Mutating a minibinder against probable N-acetyltransferase 14

The target was probable N-acetyltransferase 14 from Chloroflexota: MDAPAYAIRPFRPADQSAARDLILAGLAERWGALDPSLNRDLDDIWRHYVAGGGAFLVVERAGEIVGTGGLSVEAPGVSRIERVSVARAHRRRGLARAISQALVAEARRRGDTAVVVETTASWRSAVALYRACGFTPEGERDGDLHMRLALD

The starting binder was an 81-residue helical protein: GLELTKEEEKFEKELDKIRERKKKLLEQEKMDTKELVRIVKELRDIVARMEKYGPKTEGGRKLLEDAEDALRRAERADRFM

Here is the predicted structure of the unmutated complex.
């Protein structure tokens, strides 16, 4: 019964290495070897997301970071979801949806009127996740699918 | 769809080829990171050359905006997890 619960909470500077490693491990599943010249927002998550006017959330279980999700400012009144990731061993438990919903709630608390997200159009599971959160497609460009959720 | 100078038409064709390479890359099940890095470098190069040329038409200004957007997207290899 009392398996440690998952907790979604704000990112803290001490989470930097674990959050970065989790996100990069997930990317490496599709990209193989990663290049350090890419993904530079992950060099300093606090500076890019939190100090940048957005938010960054982590999922913690038993002291371990097992999920992430970021919210950046896309435009006045519009936030962008980025860096949603769940550790491989903890997938298929609704965590990515829970993180995404928490990010939408944060955008609503900030007075945003919309949230946007982009994902690879051919990644069915990612598209299905955001559709389940109420996002709708607005266009596809060069393999990227742009989706939007109105907060009214 | 706006009128372009001959030089702007050359940029348009070059950019279209780079964007098609990225689309094909994203359709692969196991993606080649070295190809992504090459695409980013080529996008940086064409953006710099278009900026130096200085757009002469409304179509050229939009083309530069499109190139800058393509570069931003390519530099961000975090579509979703």
């Amino acid at each position: 019964m009392d398996a440690p619960a998952y907790a979604i909470r704000p990112f803290r500077p001490a989470d930097q290495s674990a959050a970065r490693d989790l996100i990069l491990a997930g990317l490496a599943e599709r990209w193989g070897a990663l290049d350090p010249s890419l993904n530079r927002d992950l060099d300093d998550i606090w500076r890019h997301y939190v100090a940048g006017g957005g938010a960054f959330l982590v999922v913690e279980r038993a002291g371990e970071i097992v999920g992430t999700g970021g919210l950046s400012v896309e435009a006045p009144g519009v936030s962008r979801i980025e860096r949603v990731s769940v550790a491989r061993a903890h997938r298929r438990r609704g965590l990515a949806r829970a993180i995404s919903q928490a990010l939408v709630a944060e955008a609503r608390r900030r007075g945003d009127t919309a949230v946007v997200v982009e994902t690879t159009a051919s990644w069915r599971s990612a598209v299905a996740l955001y559709r389940a959160c109420g996002f709708t497609p607005e266009g596809e460009r060069d393999g990227d699918l742009h989706m939007r959720l109105a907060l009214d | 769809g706006l009128e372009l100078t001959k030089e702007e038409e050359k940029f348009e064709k070059e950019l279209d080829k780079i964007r098609e390479r990225k689309k094909k890359l994203l359709e692969q099940e196991k993606m080649d990171t070295k190809e992504l890095v090459r695409i980013v470098k080529e996008l940086r190069d064409i953006v710099a050359r278009m900026e130096k040329y200085g757009p002469k038409t409304e179509g050229g200004r939009k083309l530069l905006e499109d190139a800058e957007d393509a570069l931003r997207r390519a530099e961000r290899a975090d579509r979703f997890m």

The site offered hydrophobic side chains at target W31, L34 and L38, and acidic ones at target E82, E118, D142 and D144. Binder L25, L26, M31 and L36 gathered around the tryptophan, while basic residues on helices 1 and 3 paired with the acids. Nothing here was measured; every structure and outcome was a computed prediction. Each variant was made from the best design so far, called the template.

Relative to the starting template, M31P made a better predicted binder and was kept. In the loop after helix 1, proline still lay against target R30 and W31. It lost methionine's backbone hydrogen bond to R30, but binder Q28 gained one. Proline may have helped by stiffening the loop.

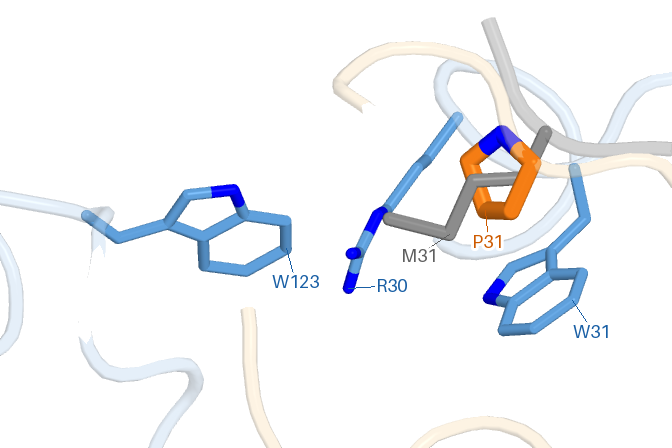
M31P beside target R30, W31 and W123, with the old side chain gray, the new one orange and target residues blue. Each close-up shows one of several predicted models, with close polar atoms joined by dashes; the text follows the consensus of the predictions, so the two can differ.

After R79E, the binder showed parity with the template in predicted affinity, and the mutation was dropped. In this template the helix 3 arginine had no stable partner, and glutamate only grazed target V84 and W123, so the charge reversal probably had little to disturb.

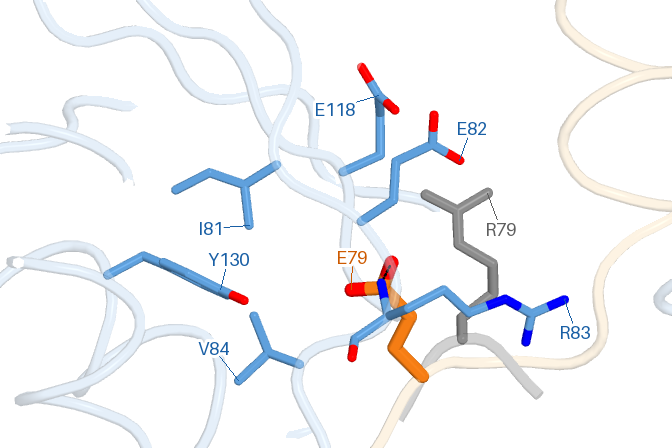
R79E near target E82, R83 and V84, with the old binder overlaid on the new pose.

Adding L25K made modelled binding weaker. The helix 1 leucine had rested on target W31, whereas lysine found no lasting contact, and binder Q28 and P31 parted from target R30. A charged side chain was apparently a poor substitute beside the aromatic ring.

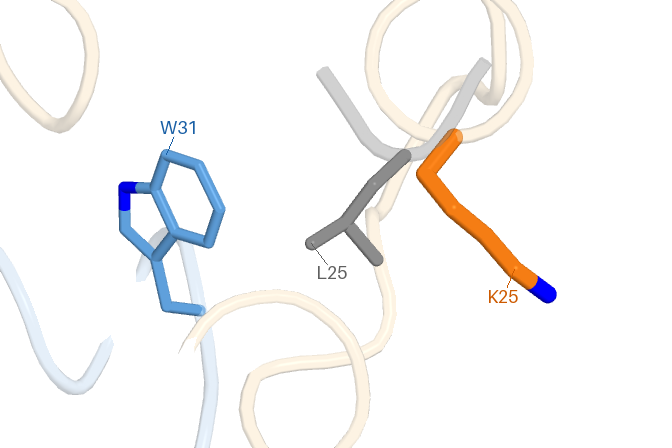
L25K beside target W31.

With K23G and M81L present, the binder's predicted grip held steady, and neither was kept. Glycine in helix 1 gave up most of lysine's contact with target D142, while the terminal leucine reached target L129. The effects may have been small or may have cancelled.

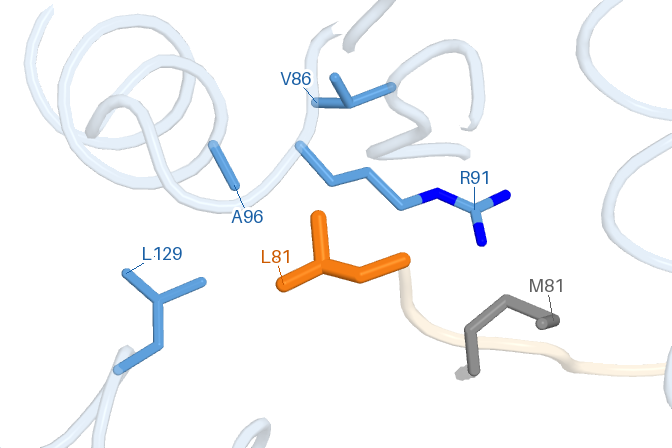
M81L near target V86, R91 and L129, with the old binder overlaid on the new pose.

The computed affinity of the variant with T33N and F80R came out ahead, making it the template. In helix 2, N33 hydrogen-bonded to the target backbone at D35, where threonine had used W31 and A33. In the binder's tail, F80 had only brushed target W123, but arginine formed salt bridges with target E118 and D144, lay against T119 and hydrogen-bonded to T120. Either mutation could have supplied the gain.

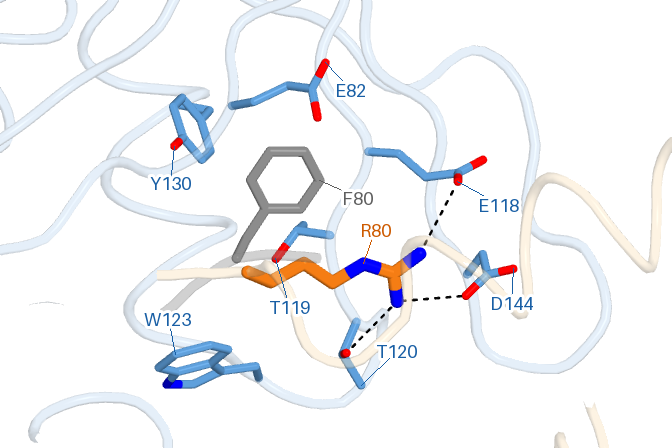
F80R among target E118, T119, T120, W123 and D144.

Swapping in E27Y left an equally good predicted binder, so E27 stayed. The helix 1 tyrosine touched target S122 and hydrogen-bonded to target E140, but these added contacts brought no evident benefit.

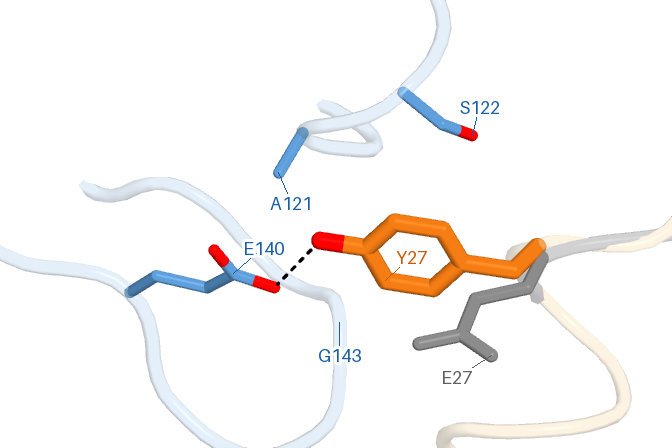
E27Y near target S122 and E140.

Relative to the template, R80H made an equivalent predicted binder and was set aside. Histidine lost the salt bridges, yet stayed against target T119 and hydrogen-bonded to the backbone of target E118. This suggested that polar contact could stand in for positive charge here.

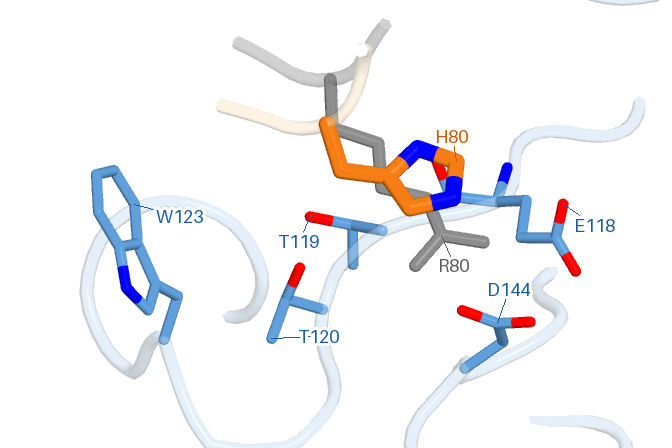
R80H beside target E118, T119 and D144.

After D66E and D78S, both in helix 3, the binder showed a gain in predicted affinity, and both were carried forward. E66 had no regular partner. S78 kept aspartate's contact with target L38 but not W31, and binder R73 gained a salt bridge to target D144. Removing a negative charge near a largely acidic site may have helped, although neither mutation was tested alone.

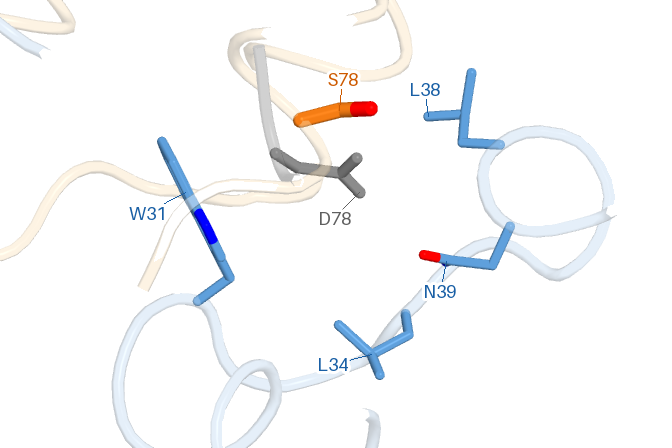
D78S near target W31, L34, L38 and N39.

Adding K23R and E29L made modelled binding no different, and the template stood. Arginine leaned on target D142 just as lysine had. In the binder's loop, E29 had scarcely reached target R30, and leucine found nothing to settle against.

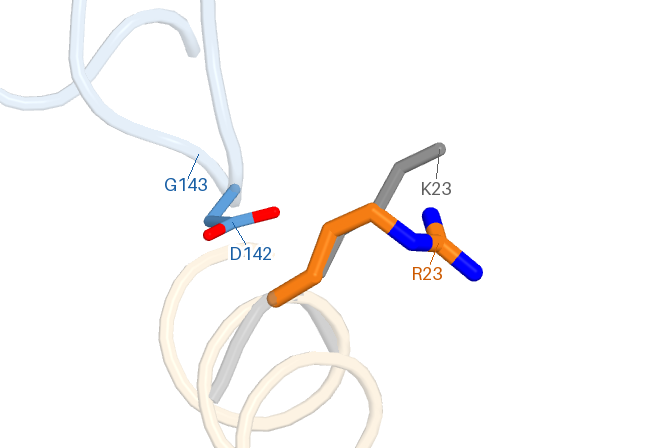
K23R beside target D142 and G143.

With L26A and R80A present, the binder's predicted hold loosened. Shortening L26 in helix 1 removed its packing against target W31 and T120. Alanine at binder position 80 touched only target W123, without arginine's hydrogen bonds or salt bridges. Both losses were plausible causes.

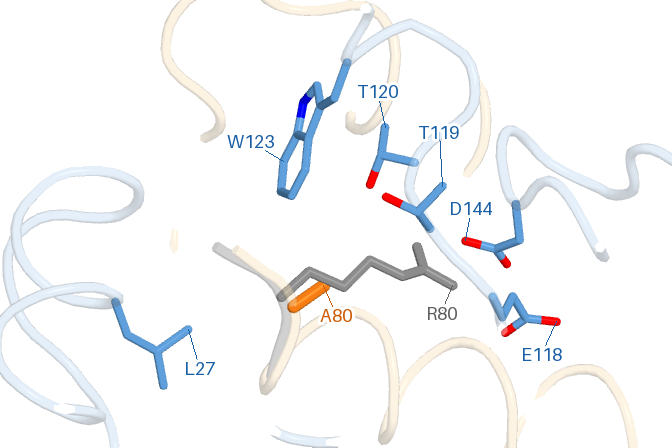
R80A among target E118, T119, T120, W123 and D144.

The computed affinity of the S78N variant came out even, and serine was retained. Asparagine, also small and neutral, preserved the contact with target L38. Binder R80 lost its hydrogen bond to the backbone of target E118 at no apparent cost.

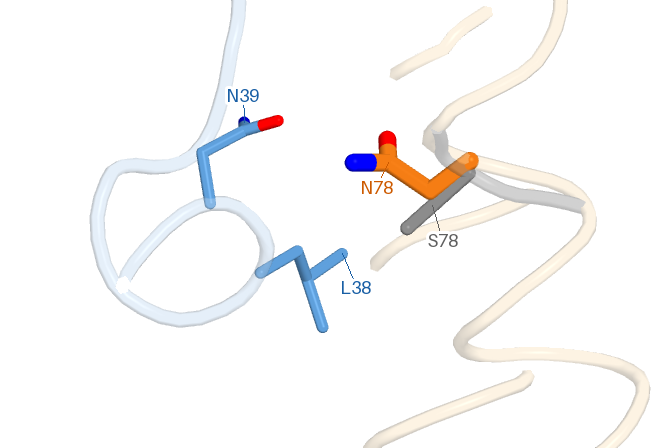
S78N beside target L38 and N39.

Swapping in A77Y and R80H left a weaker predicted binder. The binder shifted on the target, both new side chains made only glancing contacts, and binder N33 lost a backbone hydrogen bond to target W31. Since histidine had been tolerated in an earlier template, the bulky tyrosine in helix 3 was the likelier cause, though this remained an inference.

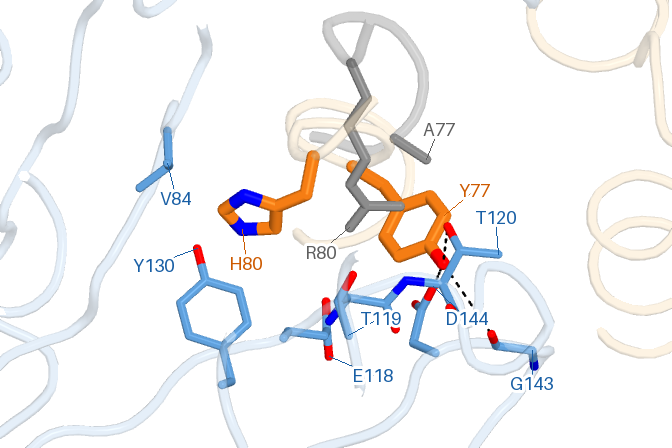
R80H and A77Y near target E118, T119 and D144, with the old binder overlaid on the new pose.

Relative to the template, K41Y with R73D made an equivalent predicted binder, and neither was adopted. Y41 in helix 2 hydrogen-bonded to target D35 and S37. D73 in helix 3 exchanged salt bridges with target E118 and D144 for one with target R141. With both charges nearby, either residue could apparently find a partner, though the tyrosine might also have masked a loss.

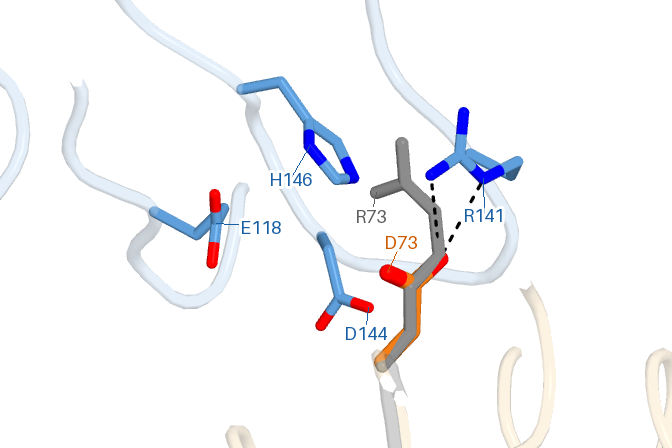
R73D among target E118, R141 and D144.

After S78K, the binder showed a loss in predicted affinity. Lysine still touched target L38, but binder V40 no longer did. A long, charged side chain may have disturbed this hydrophobic patch where serine and asparagine had not.

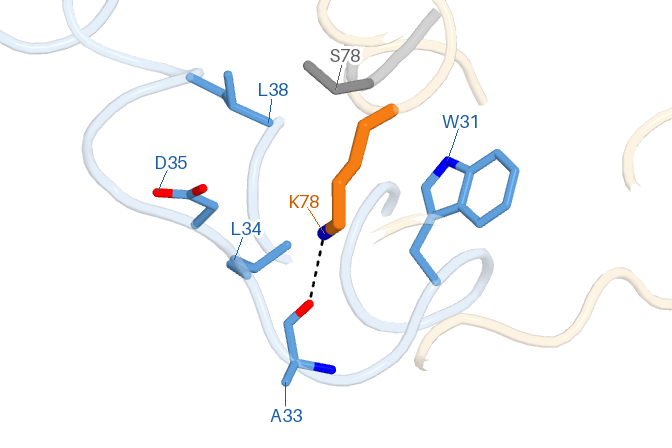
S78K near target W31, L34, D35 and L38.

Adding R80Q made modelled binding tighter, and the variant became the template. Glutamine gave up the salt bridges but kept the hydrogen bond to the backbone of target E118 and the packing against target T119 and W123. In the binder's loop, Q28 and E29 gained backbone hydrogen bonds to target W123 and R30, respectively. A neutral amide may have been cheaper to bury than arginine, or may have let the loop sit closer.

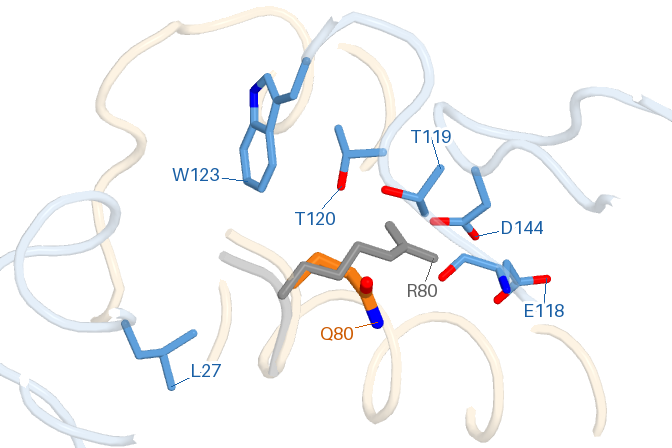
R80Q among target E118, T119, T120 and W123.

With P31M and R73W present, the binder's predicted hold loosened greatly. Proline had nestled against target R30, W31 and W123, and arginine had paired with target E118. The variant could not be placed reliably on the target, so no new contacts could explain the result. Undoing the helpful proline and putting a large ring among charged residues may both have contributed.

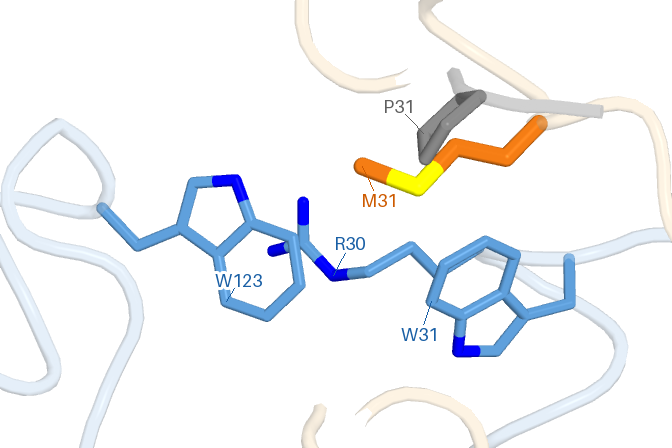
P31M beside target R30, W31 and W123.

The best design carried M31P, T33N, D66E, D78S and F80Q, and was predicted to bind far better than the start: GLELTKEEEKFEKELDKIRERKKKLLEQEKPDNKELVRIVKELRDIVARMEKYGPKTEGGRKLLEEAEDALRRAERASRQM

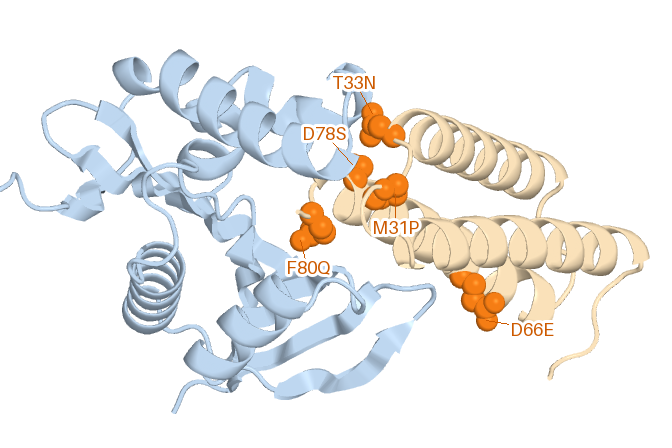
The final complex, with the target pale blue, the binder pale orange and side chains that differ from the start as orange spheres.

Overall, the predictions favored hydrophobic cover for target W31 and L38, supplied by binder L26, P31, L36, V37 and V40, with proline preferred to methionine at position 31. Binder R19, K22, R73, R76 and R79 paired with the target's acids, although charge reversals at 73 and 79 were tolerated in the variants tried. Binder position 80 did best with glutamine, a neutral side chain able to hydrogen-bond to the target backbone. Asparagine at 33 and a small neutral residue at 78 were also favored, though each arrived with another mutation. The predictions argued against lysine at 25 or 78 and, less certainly because the mutations were paired, against alanine at 26 and 80 or large aromatic residues at 73 and 77.